The target is peptide deformylase from Actinobacillus pleuropneumoniae serotype 7.

Target sequence: MSVLEVVLYPDEGLAKVCEPVAQVDDELNQFIDDMFDTMYEHEGIGLAAPQVGVLKRVITIDIEGDKTNQVVLINPEILESCGETGIEEGCLSIPGHRALVPRKEKVKVKALNRKGEEVIYEADGLFAICIQHEIDHLNGVLFVDHISALKRQRIKEKMQKLKKQIERAK

Starting minibinder sequence: SEFERAGRELLDTWFDSQPRLYVYLLAKQVGASPGVIAETRRRVEEAFRDVRRSRRAYRATRQ

Predicted structure:
Amino acid sequence: MSVLEVVLYPDEGLAKVCEPVAQVDDELNQFIDDMFDTMYEHEGIGLAAPQVGVLKRVITIDIEGDKTNQVVLINPEILESCGETGIEEGCLSIPGHRALVPRKEKVKVKALNRKGEEVIYEADGLFAICIQHEIDHLNGVLFVDHISALKRQRIKEKMQKLKKQIERAK
Amino acid sequence: SEFERAGRELLDTWFDSQPRLYVYLLAKQVGASPGVIAETRRRVEEAFRDVRRSRRAYRATRQ
């Protein structure tokens, strides 16, 4: 029992600001395992807790997908950033949609790992973009919030249609 | 750079996989025939193999 239901845009929970984790314990770590299982089921590279309906500041990342470089960021904080980049982004909560999002090229982030220890990552490339994308989720910001209102409305309408299809199939 | 290109390719293969995943998930929810479920699953697995190949290529640029 480990794959969680992914919350789909425009669900209101995705727009909420997540609460810090007070304590890293066995229950949180079981949830983190479930987040990884959910991420892998979708072949995703990153997942934030609000995408599975939990409003806590927890992120999982595994770009390479082979479980040798699993990254957990609890209560992440960007300390420094520089440079400009942008690629087309998408997320598990807005399946089949993508958009170009401006991001910082490099970030230095502080967080707790799943042992409750402070870690610092100096990230670039796809990893830096993923960190910024997932931190946005913790602040109630989706990649579609970075594009024009017209494009965002079109995506919203398509997602509402998909969600209706999913509900009818239940 | 090849690092940046590999990251973009990884995301591209993943984007292409997600519509197929949701077609398969819907087929299961509606109780489609075993043949339809098998075919939609096969198309997901094809797309996921492309994602996994792109992940391996990305990893090679990091090492």

All structures and binding changes described here are computational predictions, not experimental observations.

What happens when the starting binder, our initial parent sequence, receives Q29D and Y58W? Q29, in helix 1, rests against target A169, while Y58, in helix 2, lies on target I63, E64 and L126.

Result: Predicted binding is weaker, so the parent sequence stays. The variant cannot be placed reliably on the target, leaving its new contacts unknown. Tryptophan may be too bulky at position 58, but the added negative charge could also be responsible.

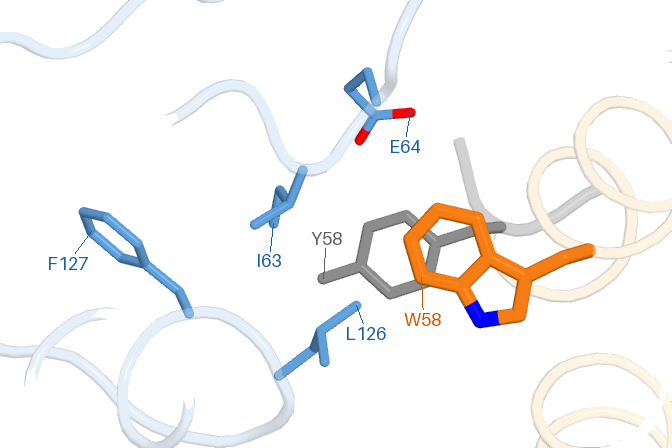
Binder Y58W beside target I63, E64 and L126, with the old side chain gray, the new one orange and target residues blue. In every panel, a dashed line is a polar contact in that particular model; the text follows the consensus of the predictions, so the two can differ.

How does the binder fare with F15R, L21Y and R55T? In helix 1, F15 contacts target E88, E89, G90 and R98, and L21 meets target H42. In helix 2, R55 forms a salt bridge with target E43 and hydrogen bonds to the target backbone at E43, G44 and I63.

Result: The combination is predicted to be severely damaging, and no dependable complex emerges. Threonine is short and uncharged, so it probably cannot replace the arginine's network, although any of these mutations could contribute.

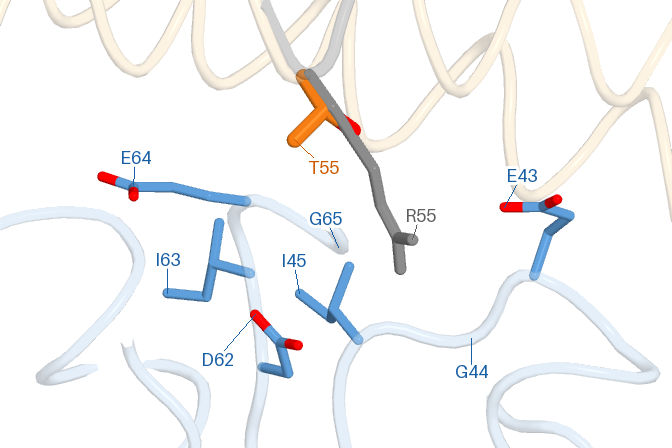
Binder R55T, overlaid on the parent pose, near target E43, G44 and I63.

What should we expect from D12P, F15H and Y58S? D12, in helix 1, pairs with target R98, F15 lies along target E88 to G90, and Y58 covers target I63, E64 and L126.

Result: Predicted binding is much weaker, with the binder's position uncertain. Proline may disrupt the helix at this point, while histidine and serine offer less nonpolar surface than the rings they replace.

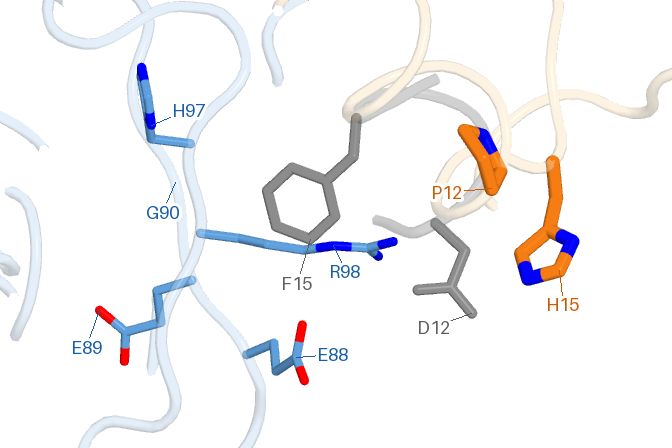
Binder F15H and D12P, overlaid on the parent pose, near target E88, E89, G90 and R98.

What do L10F, L11Y and F48K do together? In helix 1, L10 only grazes target I45, I63 and L126, whereas L11 sits against target I87 and L126. F48, in helix 2, leans on target H42 and E43.

Result: They are predicted to impair binding greatly, and the new contacts cannot be trusted. Larger rings may crowd the target's nonpolar patch, and lysine lacks the flat face of F48, even if its charge seems suited to target E43.

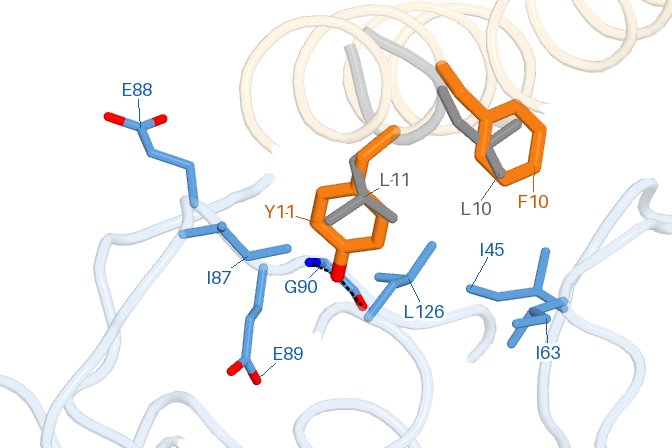
Binder L11Y and L10F among target I45, I63, I87 and L126.

What follows from F3R and D12K, both in helix 1? F3 rests on target D124 and G125, and D12 forms a salt bridge with target R98.

Result: Predicted binding is much stronger, and this variant becomes the parent sequence. R3 forms a salt bridge with target E64, and the binder shifts, bringing its L10, L11 and W14 against target L126, I129 and I45, respectively. An unfavorable approach between binder E4 and target E105 also disappears. These gains plausibly outweigh some lost contacts and the placement of K12 near the like charge of target R98, but neither mutation can be credited alone.

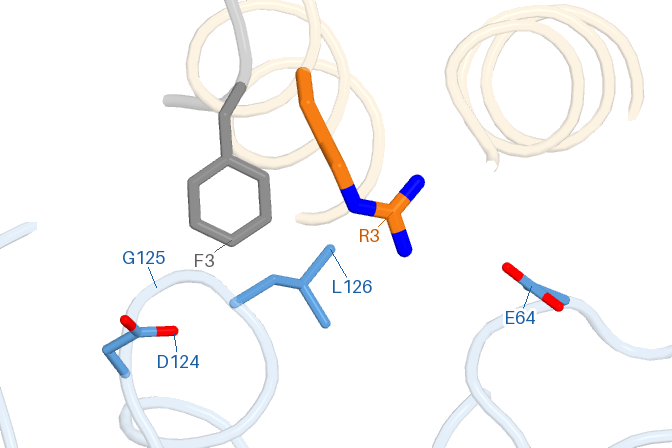
Binder F3R with target E64, D124, G125 and L126.

How does this parent sequence respond to G31E and R52E? G31, in the loop between the helices, brushes target K170. R52, in helix 2, lies against target E43 and forms a salt bridge with it.

Result: The pair is predicted to be damaging. E31 gains no firmer hold on target K170, E52 has no lasting target contact, and binder Q29 loses a hydrogen bond to the backbone of target V6. Reversing the charge beside target E43 is a likely cause.

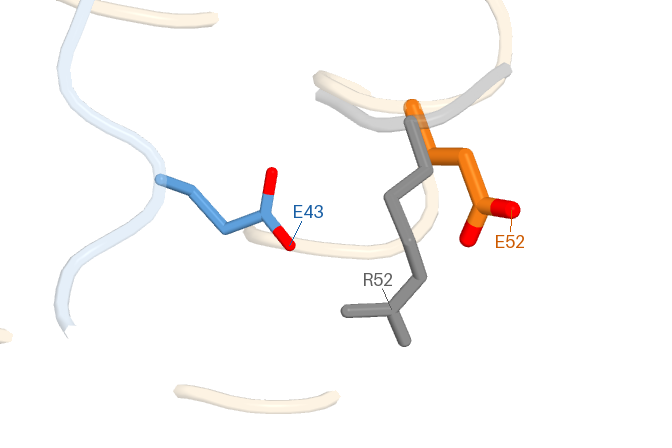
Binder R52E beside target E43.

What if two small residues grow, through G7W and A32F? G7, in helix 1, makes only glancing contact with target L126, as does loop residue A32 with target I166, A169 and K170.

Result: Predicted binding is far weaker, and no reliable arrangement is found. A light contact need not mean there is room to fill, and either ring may simply obstruct the fit.

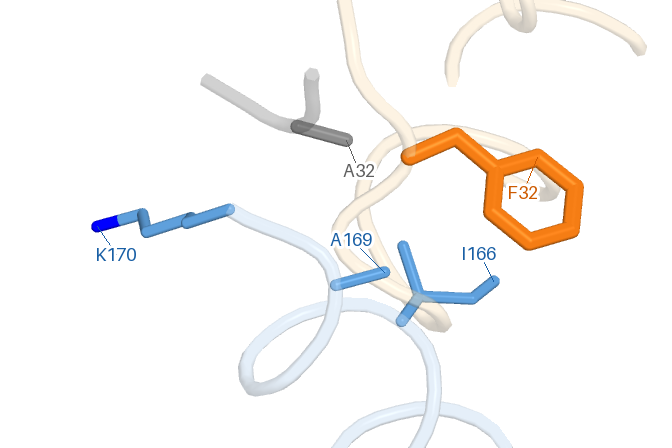
Binder A32F, overlaid on the parent pose, near target I166, A169 and K170.

Where do F15W, Y22E and R62H lead? F15 now contacts target E89 and H133. Y22, in helix 1, touches target L8 and M159 and hydrogen bonds to the backbone of target Y9. R62, in the binder's tail, forms salt bridges with target E64 and D66.

Result: This variant is predicted to be highly damaging, and its placement is unresolved. Tryptophan may overfill the site at 15, glutamate may put a charge among nonpolar groups, and the mostly neutral histidine probably weakens the tail's salt bridges.

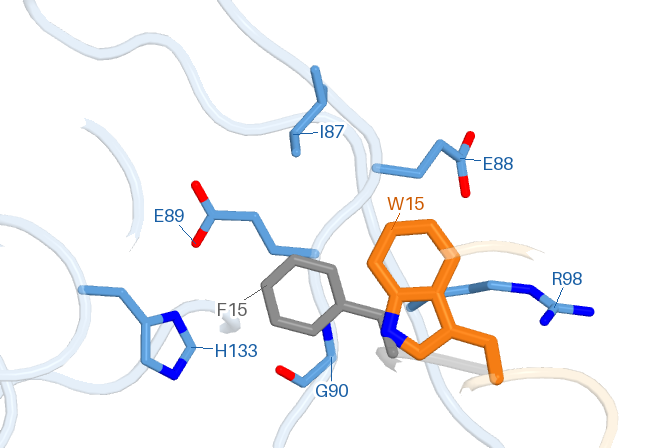
Binder F15W near target E88, E89, G90 and H133.

What comes of Q18I, Y58L and R59W? Q18, in helix 1, touches target L92. In helix 2, Y58 meets target I63, E64 and L126, while R59 lies along target E64 and hydrogen bonds to its backbone.

Result: Binding is predicted to be much weaker, with no clear docking geometry. The variant may lose polar interactions at 18 and 59, along with the broad surface of the tyrosine ring.

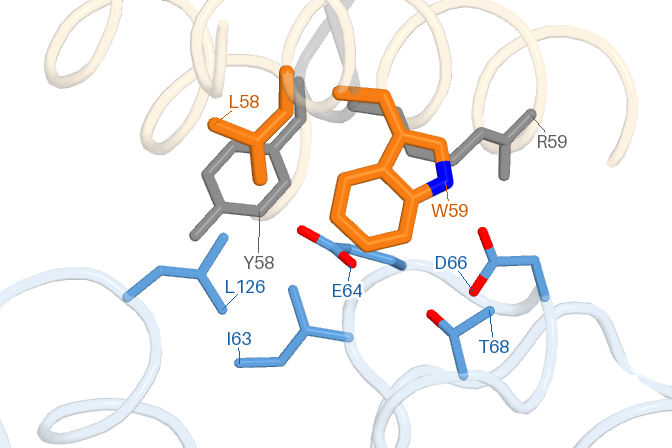
Binder R59W and Y58L, overlaid on the parent pose, near target I63, E64, D66 and L126.

What is the effect of pairing D16Q with R52E? D16, in helix 1, forms a salt bridge with target R98, as R52 does with target E43.

Result: The mutations are predicted to impair binding. Neither new residue keeps a consistent target contact, and the binder shifts. Its W14 gains hydrogen bonds to the backbone of target H42 and E43, but its L10, L11 and W14 lose their packing against target L126, I129 and I45. R52E is common to two setbacks, which suggests that its salt bridge matters without isolating it.

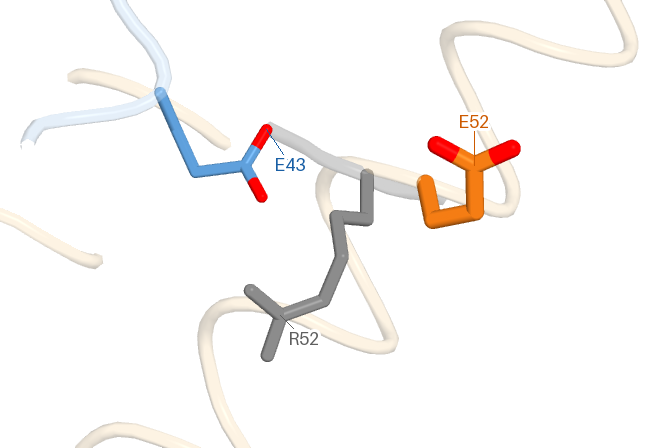
Binder R52E and target E43.

How do L21M, R55T and R59L play out? L21 touches target H42. R55 pairs with target E43 and now hydrogen bonds to the target backbone at G44, D62 and I63, while R59 bonds to the backbone of target E64.

Result: Predicted binding is far weaker, and the complex is too uncertain to interpret. Removing both arginines probably deprives this acidic region of positive partners and hydrogen bond donors. Methionine's share is unknown.

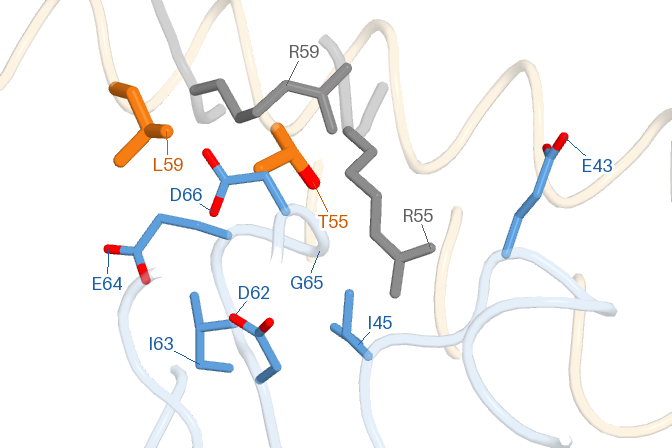
Binder R55T and R59L near target E43, D62, I63 and E64.

What about Q18V, F48W and R55E? Q18 contacts target L92, F48 rests on target H42 and E43, and R55 links target E43 with the backbone of target G44, D62 and I63.

Result: The set is predicted to be very damaging, leaving no trustworthy pose. Glutamate at 55 would face acidic neighbors and could not donate the arginine's hydrogen bonds. Valine's poor fit to helices and tryptophan's bulk may add to the cost.

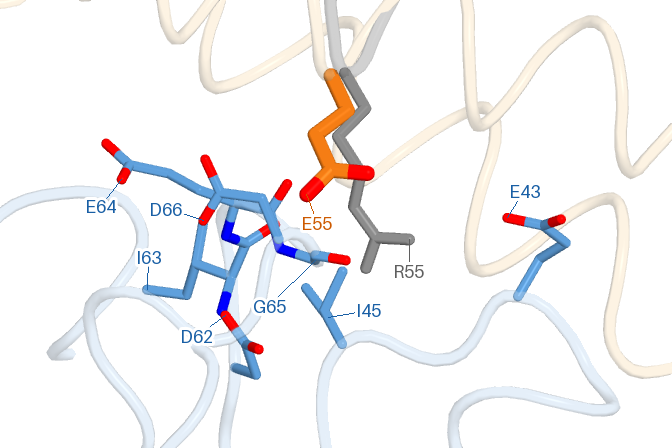
Binder R55E, overlaid on the parent pose, near target E43, D62, I63 and E64.

How much do W14Y and L21H matter? W14, in helix 1, lies against target G44, I45 and G46, and L21 against target H42.

Result: They are predicted to impair binding severely, and where the binder sits becomes unclear. Tyrosine is still aromatic but may not fill the space that tryptophan does, while histidine makes position 21 more polar.

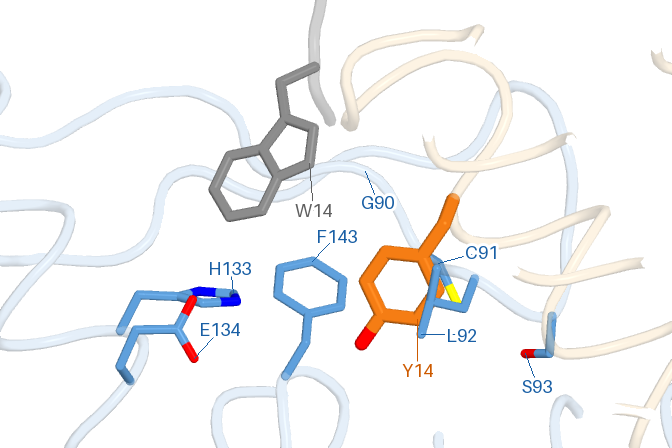
Binder W14Y, overlaid on the parent pose, near target G90, C91, L92 and H133.

What happens with Y22G, Q29R and V30I, all in helix 1? Y22 contacts target L8, M159 and the backbone of Y9. Q29 touches target E5 and L8 and hydrogen bonds to the backbone of target V6. V30 meets target I166 and E167, and its backbone bonds to target K170.

Result: The combination is predicted to be advantageous and becomes the parent sequence. R29 adds a salt bridge with target E5 while keeping the contacts with target V6 and L8. I30 preserves the valine's contacts, and G22 only skims the target. Elsewhere, binder W14 reaches target C130, F15 reaches target I129, and Q18 bonds to the backbone of target H42, although P19 leaves target P95. The new charge pair may help, and removing the tyrosine may let the helix settle closer, but their effects are not separated.

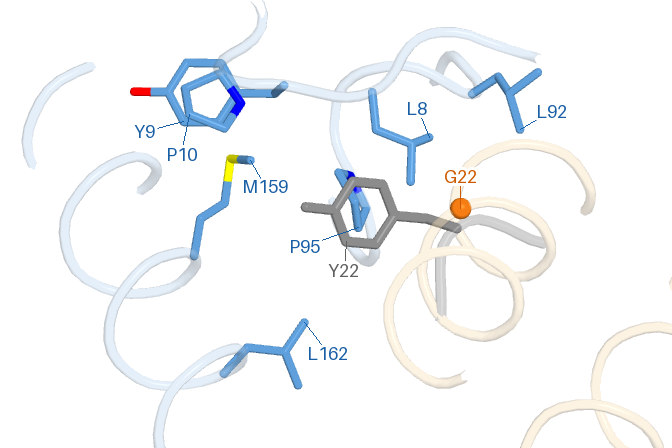
Binder Y22G near target L8, Y9, L92, P95 and M159.

What do R29N and V51H do to this parent sequence? R29 engages target E5, V6 and L8, and V51, in helix 2, sits against target E43.

Result: Predicted binding is much weaker, with no credible placement. Asparagine lacks the charge and reach for the salt bridge with target E5, and histidine may crowd target E43, so either could be at fault.

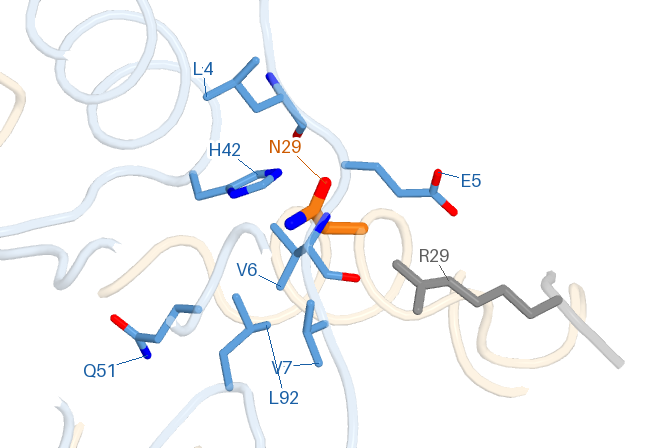
Binder R29N, overlaid on the parent pose, near target E5 and V6.

How does a variant with R8T and F48Y compare? R8, in helix 1, hydrogen bonds to the backbone of target G86, and F48 lies on target H42 and E43.

Result: The mutations are predicted to be tolerated, with little change, and the parent sequence is kept. Y48 retains the phenylalanine's contacts, probably because the rings are so alike. T8 makes no persistent contact and binder L10 loses its packing on target L126, suggesting that those interactions are dispensable here.

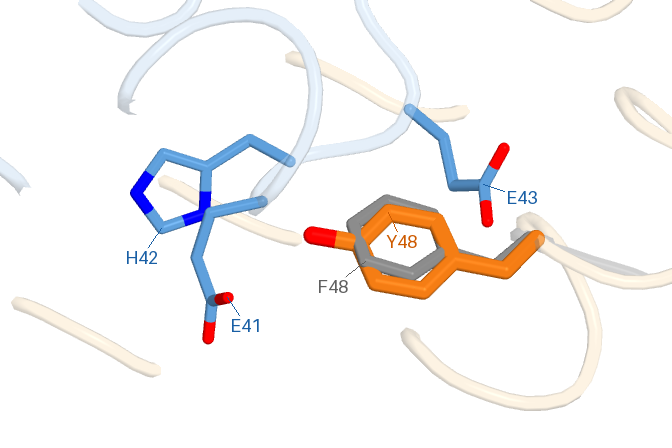
Binder F48Y beside target E41, H42 and E43.

What changes with P19Q and L25Y, both in helix 1? P19 rests on target G90, G96 and H97 and shares a backbone hydrogen bond with that G96. L25 scarcely reaches target V6, L8 and L92.

Result: Predicted binding is about the same, so the parent sequence stands. Q19 keeps the backbone bond, adds another hydrogen bond to target G96 and touches target R98. Y25 contacts target V6, H42 and L92, hydrogen bonding to the histidine. Binder L26 gains target P95, while R3 loses its salt bridge with target E64. The contacts do not clearly explain why these additions bring no benefit.

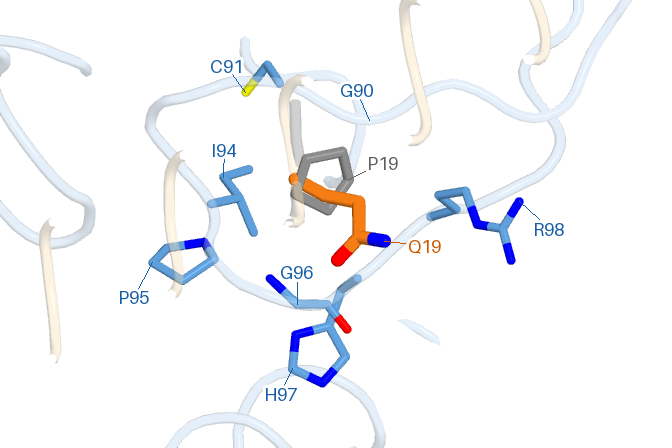
Binder P19Q near target G90, G96, H97 and R98.

The best design carries F3R, D12K, Y22G, Q29R and V30I, and its predicted binding is much stronger than that of the start.

Final sequence: SERERAGRELLKTWFDSQPRLGVYLLAKRIGASPGVIAETRRRVEEAFRDVRRSRRAYRATRQ

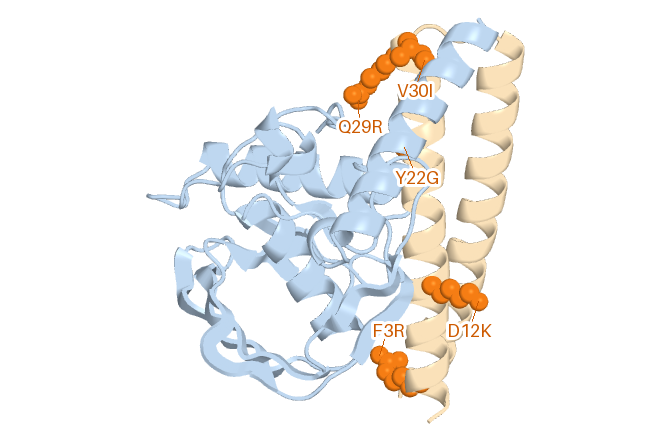
The whole final complex, with the target pale blue, the binder pale orange and side chains that differ from the start as orange spheres.

What, then, does this target want from a binder? The predictions favor a closely fitted nonpolar face on helix 1: leucines at 10 and 11 against target I45, I87, L126 and I129, tryptophan at 14 against target G44 to G46 and C130, and phenylalanine at 15 against target I87 to G90, I129 and H133. Helix 2 adds phenylalanine or tyrosine at 48, over target H42 and E43, and tyrosine at 58, over target I63 and L126.

Around that core, the predictions favor complementary charges. Binder R52 and R55 pair with target E43, R3 and R62 with target E64, R29 with target E5, and D16 with target R98, while R55 and R59 also donate hydrogen bonds to the target backbone. Position 22 can do without a side chain in the final design, and position 12 need not be acidic.

They disfavor acidic or short replacements for the helix 2 arginines, proline at 12, large rings at 7, 10, 11 or 32, and the substitutions tried at 14 and 15. Because every variant combines mutations, each of these preferences remains an inference about the individual position.